A protein surface that mixes lysines with hydrophobic side chains poses a chemical problem: a binder must cover the oily parts while leaving every charge and polar group with either water or a partner. The target here, a DUF1493 family protein from Flavobacteriales, is rich in both kinds of residue. Structures and binding outcomes alike come from prediction, with nothing tested at the bench.

Target sequence: MEKIGAKYSEVKNAILEVKILTANCCGIKYSKINLNKSFYQDFKVYELDWDSFLEEYEKKFNSNLYGLKYGRFFPEVEDQIINLKATPRIIFYKLLSLFDKKYKLELQKLNSRFKKDLGKLTVGDIVLSVLAKKFVERKNVKLVLTK

Starting minibinder, 75 residues: SALAKLFRENKDAAFQLFERAIRRKRDSDDDDDEADEEIEELASALIEVFPDDLEIWSRYFEHQGLYVVDADPDQ

Predicted complex (target, then binder):
């Protein structure tokens, strides 16, 4: 687990600035933003909204989020098209499974293929990334606070 | 703020209110926005009055889900 040293005033400032950036770039009320909220799952930020956030992040902090892989945290266009095409199949197999248990197995296979397990990218991850000057996740980092 | 005036006079009581609010939220199984707002208000008032207190900051950051460790104590 990586350790990041920071003055607590620097941590407070990073929290404030990331919250302001999120509010301005994503159209989220500042009072609704806390470090546990995720950009995609809670705020529905992705694609162009996320690209805009990254642009302003790089300007504001003079760094980038190198190592952040978009497809790990946000749906890609290919995944959205596949999920849309799979919906009629899922409905069809649900109907068939009322008559034959082999279609329940096919439905389970189909659901597991189209259910993408996205990681949660939170406001807190971005705050720590500001302090680390690279992309980090909260679960992998410990803060060492100083005065 | 009005809370800051009260807290300036009794730090220990103010910190106990903050700790109780965090424990109350942690013990609740529900997502409670009003409890979160209470914690934020108490933390803001404590930090306004005692901006150099590492224990207040550490407790607040831990509540936010950040993993905090003390620096090696040289003091």
């Amino acid at each position: 687990m990586e350790k990041i040293g920071a003055k607590y005033s620097e941590v407070k400032n990073a929290i404030l600035e990331v919250k302001i950036l999120t509010a301005n770039c994503c159209g989220i009320k500042y009072s609704k933003i806390n470090l546990n909220k995720s950009f995609y799952q809670d705020f529905k930020v992705y694609e162009l909204d996320w690209d805009s956030f990254l642009e302003e992040y790089e300007k504001k902090f003079n760094s980038n989020l190198y190592g952040l892989k978009y497809g790990r945290f946000f749906p890609e266009v290919e995944d959205q098209i596949i999920n849309l095409k799979a919906t009629p199949r899922i409905i069809f197999y649900k109907l068939l499974s009322l008559f034959d248990k082999k279609y329940k197995l096919e439905l389970q296979k189909l659901n597991s293929r189209f259910k993408k397990d996205l990681g949660k990218l939170t406001v807190g991850d971005i705050v720590l990334s500001v302090l680390a000057k690279k992309f980090v996740e909260r679960k992998n980092v410990k803060l060492v606070l100083t005065k | 703020s009005a809370l800051a005036k009260l807290f300036r006079e009794n730090k220990d009581a103010a910190f106990q209110l903050f700790e109780r609010a965090i424990r109350r939220k942690r013990d609740s199984d529900d997502d409670d926005d009003e409890a979160d707002e209470e914690i934020e208000e108490l933390a803001s008032a404590l930090i306004e009055v005692f901006p150099d207190d590492l224990e207040i900051w550490s407790r607040y950051f831990e509540h936010q889900g950040l993993y905090v460790v003390d620096a090696d104590p040289d003091q």

The starting design has no reliably predicted placement on the target. Each mutant carries substitutions in the binder and is compared with the parent sequence, meaning the best design so far.

Problem: What happens with P51→E in a loop and F61→N in helix 4?

Solution: Predicted affinity is lower. The pair removes a rigid proline and an aromatic ring, but neither design docks reliably, so contacts cannot assign the cause.

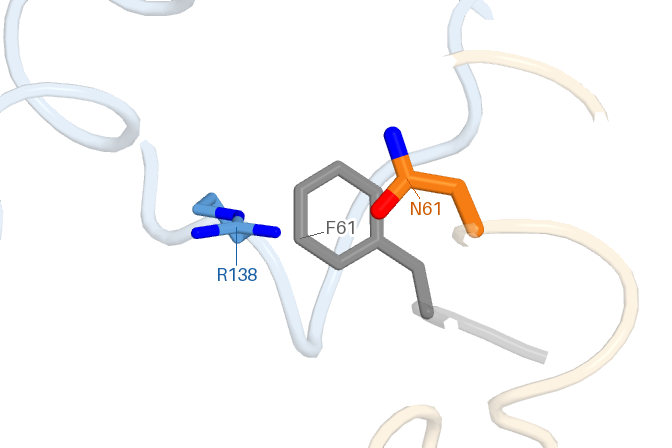
F61→N near target R138, with the old binder laid onto the new pose; in close-ups, old side chains are gray, new ones orange and target residues blue. Here and below, any dashes link polar atoms that lie close in one sampled model; only those that persist from model to model count as bonds in the text.

Problem: What does W57→I do in helix 4?

Solution: Predicted affinity is about the same. A smaller, branched hydrophobe replaces the indole, and the placement stays uncertain.

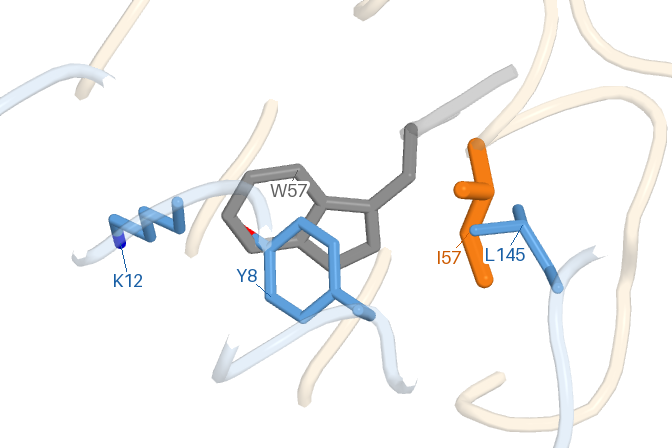
W57→I with target Y8, K12 and L145.

Problem: How does P51→E fare alone?

Solution: It leaves predicted binding essentially unchanged, with docking still unresolved. This casts suspicion on F61→N in the earlier pair.

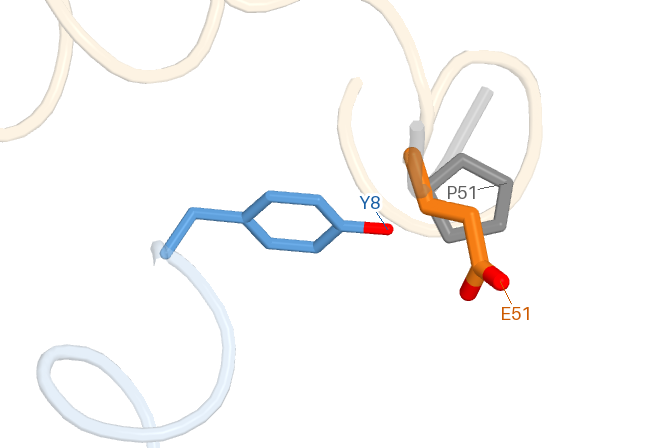
P51→E with target Y8.

Problem: What follows from W57→R?

Solution: Predicted affinity again holds level. Like isoleucine, a positive charge here fails to settle the binder on the target.

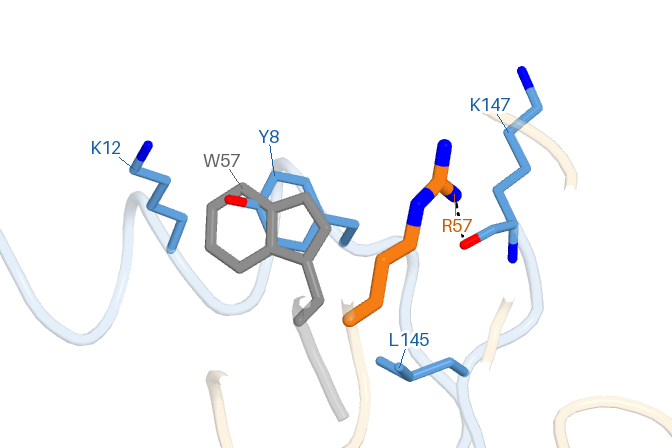
W57→R with target Y8, K12, L145 and K147.

Problem: What about F61→K together with the loop substitution A71→V?

Solution: The pair is predicted to diminish binding. No trustworthy contacts are available, but this mutant also puts a polar residue at 61.

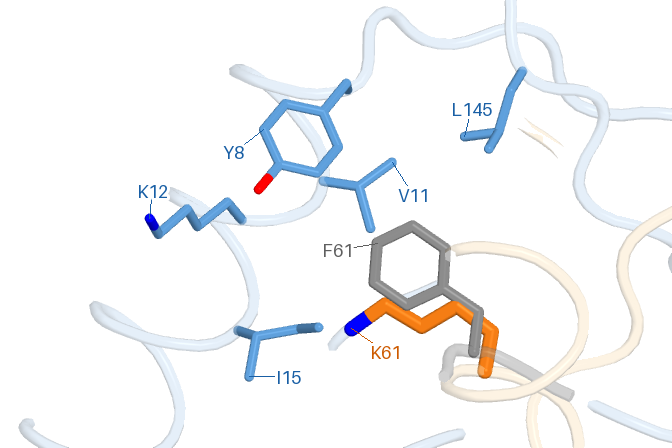
F61→K with target Y8, V11, K12, I15 and L145.

Problem: How does F61→Q behave alone?

Solution: Predicted affinity is lower. Docking remains uncertain, yet asparagine, lysine and glutamine all appear in losing mutants, suggesting that position 61 needs a hydrophobic side chain.

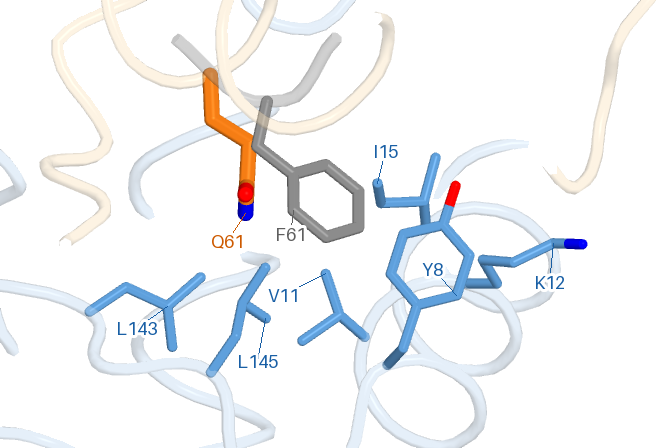
F61→Q with target Y8, V11, K12, I15, L143 and L145.

Problem: What comes of Q64→E in helix 4 and L66→V in the following loop?

Solution: Together they are predicted to diminish binding. One adds a charge and the other shortens a hydrophobe; no dependable structure tells their effects apart.

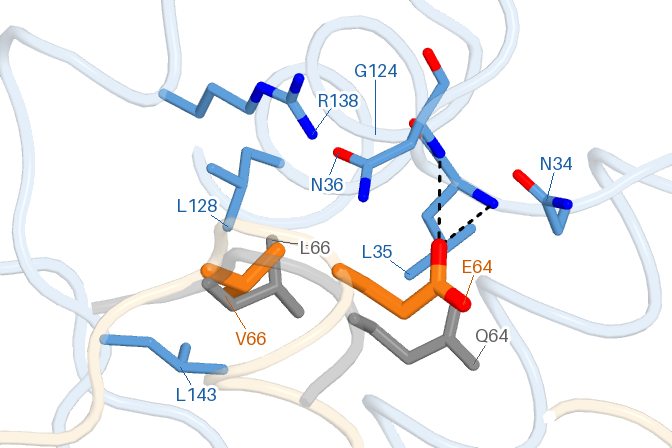
Q64→E and L66→V with target L35, N36, L128, R138 and L143.

Problem: What does Y67→N do in that loop?

Solution: It is predicted to boost binding, and it enters the parent sequence. The binder now has a defined placement. N67 hydrogen-bonds to the backbone of target R138 and V141, rests against K142, and pairs its own backbone with L143. A short amide probably suits these exposed backbone groups better than a long phenol.

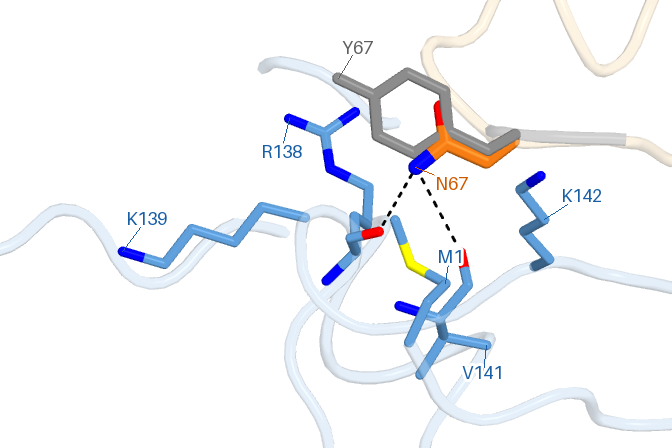
Y67→N with target R138, K139, V141 and K142.

Problem: What happens with I47→Y in helix 3 plus W57→M?

Solution: Predicted affinity hardly moves. Y47 lies against target Y8, whereas I47 only grazes K12; M57 keeps tryptophan's contact with Y8 but loses K12. Binder Y60 also reaches Y8, while P51, D52 and L54 let go of it. The gains and losses may cancel.

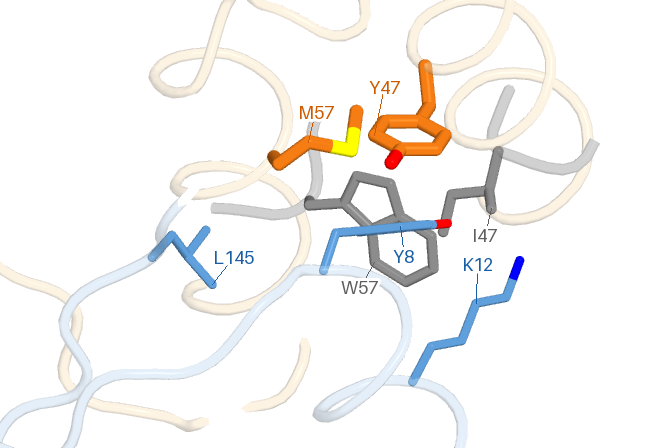
W57→M and I47→Y with target Y8, K12 and L145.

Problem: How do the loop substitutions G65→R and L66→T fare?

Solution: Predicted affinity is much lower, and the defined placement disappears. In the parent sequence, G65 brushes target N36 and R138, and L66 nestles against L35 and L128. Arginine may crowd the loop or repel R138, while threonine offers less hydrophobic surface; either could be responsible.

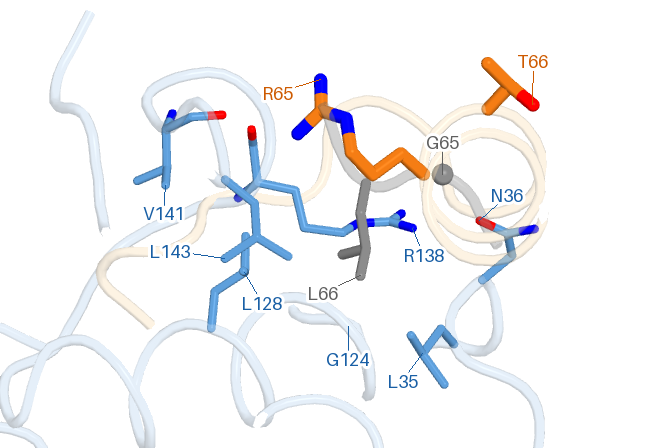
L66→T and G65→R with target L35, N36, L128 and R138, the mutant laid onto the earlier design's pose.

Problem: What is the effect of W57→Q?

Solution: It is predicted to boost binding greatly and is carried forward. Q57 still meets target Y8 but leaves K12, which forms a salt bridge with binder E40. Binder I47 and Y60 close on Y8 as P51, D52 and L54 release it. The methionine mutant shows a similar shift without the bridge or the gain, so removing the indole seems insufficient, and the charge pair may matter.

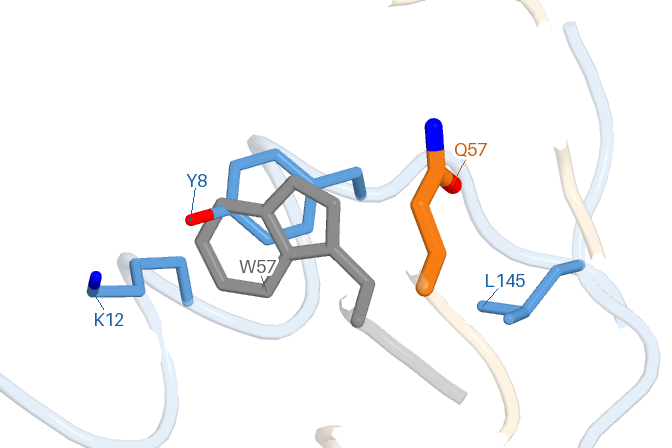
W57→Q with target Y8, K12 and L145.

Problem: What about I47→M with N67→V?

Solution: Predicted affinity is lower. M47 preserves the contact with target Y8, and V67 retains the backbone pairing with L143. Valine, however, cannot make asparagine's side-chain hydrogen bond to the backbone of target R138, and binder V69 slips off target V144. That missing bond is a plausible cause, though not isolated.

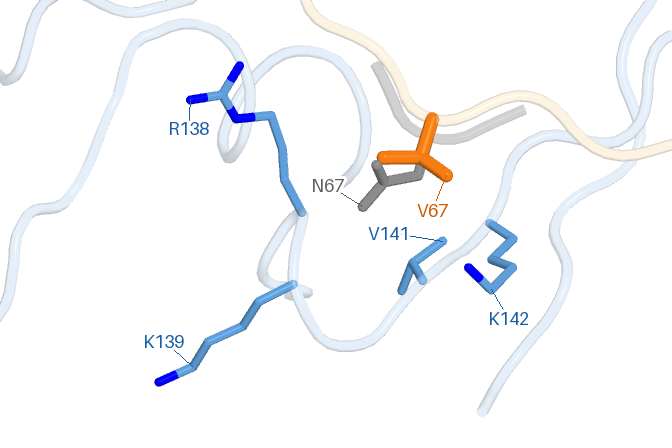
N67→V with target R138, K139, V141 and K142.

Problem: What comes of Q64→L and the loop substitution V69→E?

Solution: Predicted affinity is higher, and both are kept. E69 gives up valine's contact with target V144, keeps K142 and the backbone bond to L143, and adds a salt bridge to K3. L64 skims target I15 and R138 as well as L35 and N36, which Q64 also skims. The new charge pair is an appealing explanation, but leucine may contribute.

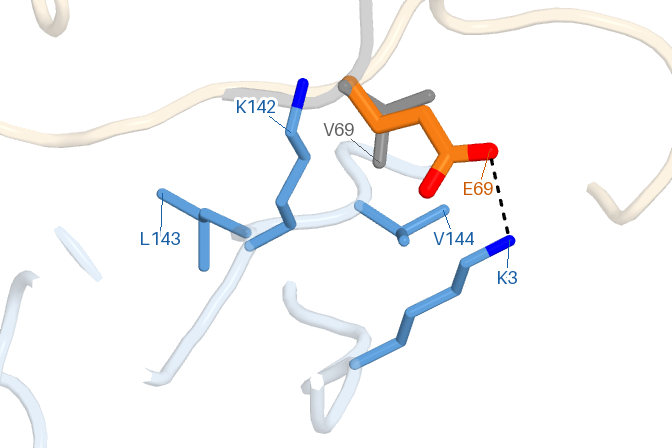
V69→E with target K3, K142, L143 and V144.

Problem: What do the loop substitutions D52→P and L66→K do?

Solution: They are predicted to diminish binding sharply, and docking becomes unreliable. In the parent sequence, D52 only brushes target K147, whereas L66 sits against L35, L128 and R138. Lysine would bring a positive charge among leucines and beside an arginine, making it the likelier culprit, although proline could distort its own loop.

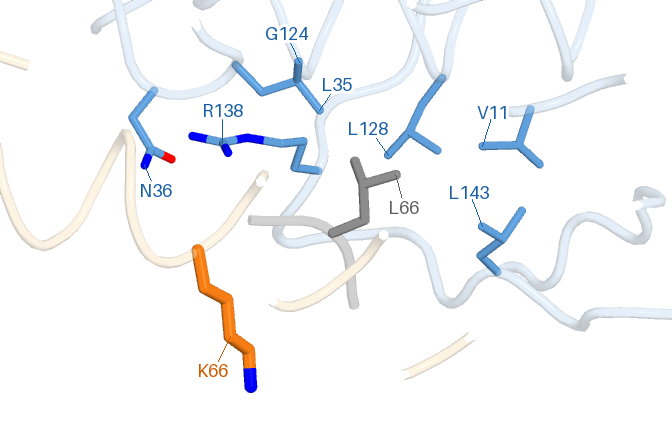
L66→K with target L35, L128, R138 and L143, the mutant laid onto the earlier design's pose.

Problem: How does V49→A in helix 3 fare with F61→L?

Solution: The pair is predicted to boost binding, and both join the parent sequence. Position 49 has no lasting target contact either way. L61 keeps phenylalanine's contacts with target Y8, V11 and L145, but not I15. Binder L66 gains target L143 and N67 gains K142, while L54 loses K147 and Y60 its hydrogen bond to K12. A smaller hydrophobe may let the loop seat better, though alanine could help indirectly.

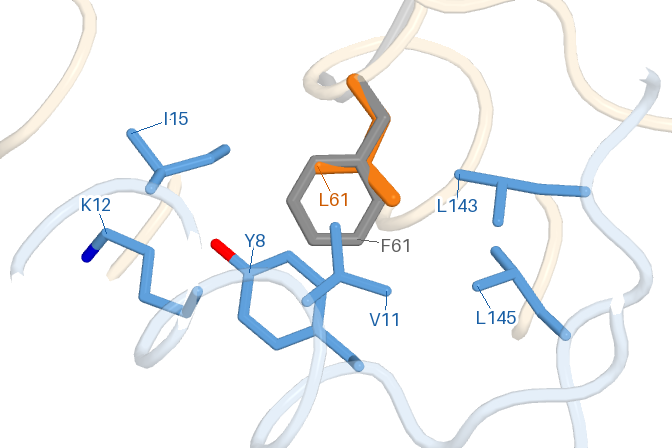
F61→L with target Y8, V11, K12, I15, L143 and L145.

Problem: What follows from L64→Y?

Solution: Predicted affinity is much lower. Leucine lightly touches target I15 and L35, while tyrosine presses more firmly on L35. These contacts do not explain the drop, though the ring may be too bulky here.

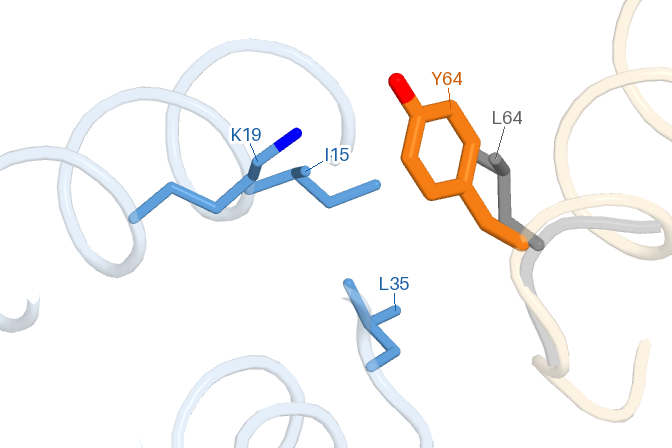
L64→Y with target I15, K19 and L35.

Problem: What happens with L6→A in helix 1 and D33→E in helix 3?

Solution: Predicted affinity is about the same, so neither is kept. Position 6 makes no steady target contact. E33 keeps aspartate's hydrogen bond to target S31, leans on that residue and adds a salt bridge to K32, while binder L54 regains target K147. An extra charge pair may be worth little if water solvates it equally well.

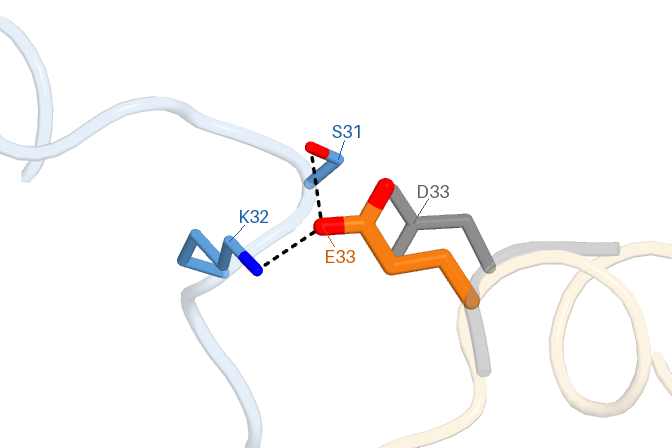
D33→E with target S31 and K32.

Problem: What is the result of I47→V with Q57→H?

Solution: This mutant is predicted to diminish binding. Both positions still touch target Y8, and binder Y60 gains K12, so the contacts offer no clear reason. Shorter valine or stiffer histidine may fit less well around Y8.

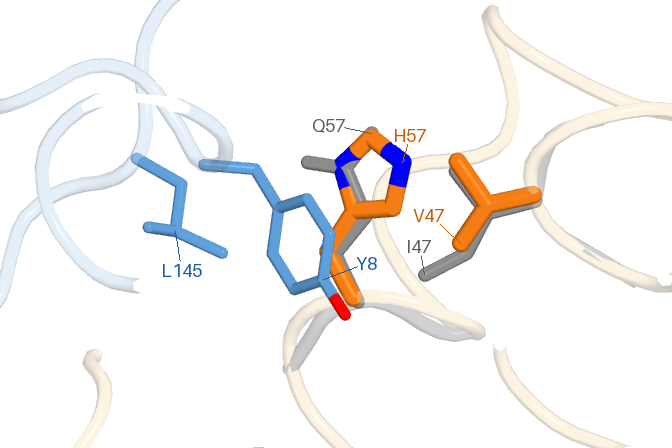
Q57→H and I47→V with target Y8 and L145.

The best design overall carries V49→A, W57→Q, F61→L, Q64→L, Y67→N and V69→E. Its predicted affinity is much higher than the starting design's, and its interface is modelled with confidence.

Final sequence: SALAKLFRENKDAAFQLFERAIRRKRDSDDDDDEADEEIEELASALIEAFPDDLEIQSRYLEHLGLNVEDADPDQ

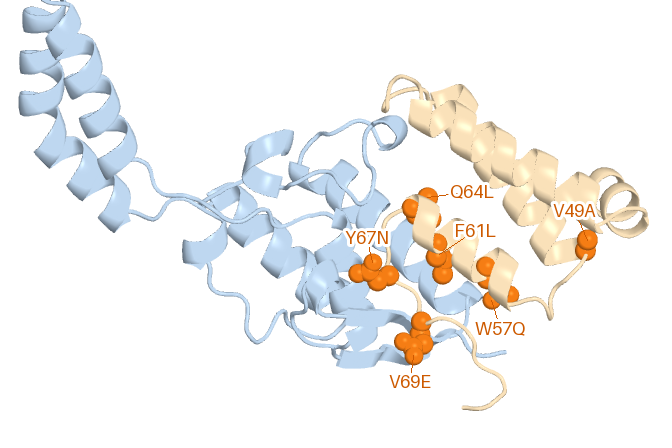
The final complex, with the target pale blue, the binder pale orange and side chains that differ from the start as orange spheres.

The predictions favor a binder that surrounds target Y8 and runs a loop along the target strand containing L143. Binder I47, Q57, Y60 and L61 enclose Y8, with L61 also reaching target V11 and L145. Position 57 does best as glutamine, and 61 as a hydrophobe. In the loop, G65 bonds through its backbone to target R138, L66 covers L35, L128 and L143, and V68 lies on L143 and L145. Position 67 favors a short amide that can bond to the target backbone, and both N67 and E69 pair their backbones with target L143.

Around this core, acidic binder residues meet the target's polar groups: D31 with K37, D33 with S31, E40 with K12 and E69 with K3. The predictions argue against polar residues at binder position 61, tyrosine at 64 or 67, and tryptophan at 57. They also favor leaving G65 and L66 intact, although those positions are only changed in pairs of substitutions.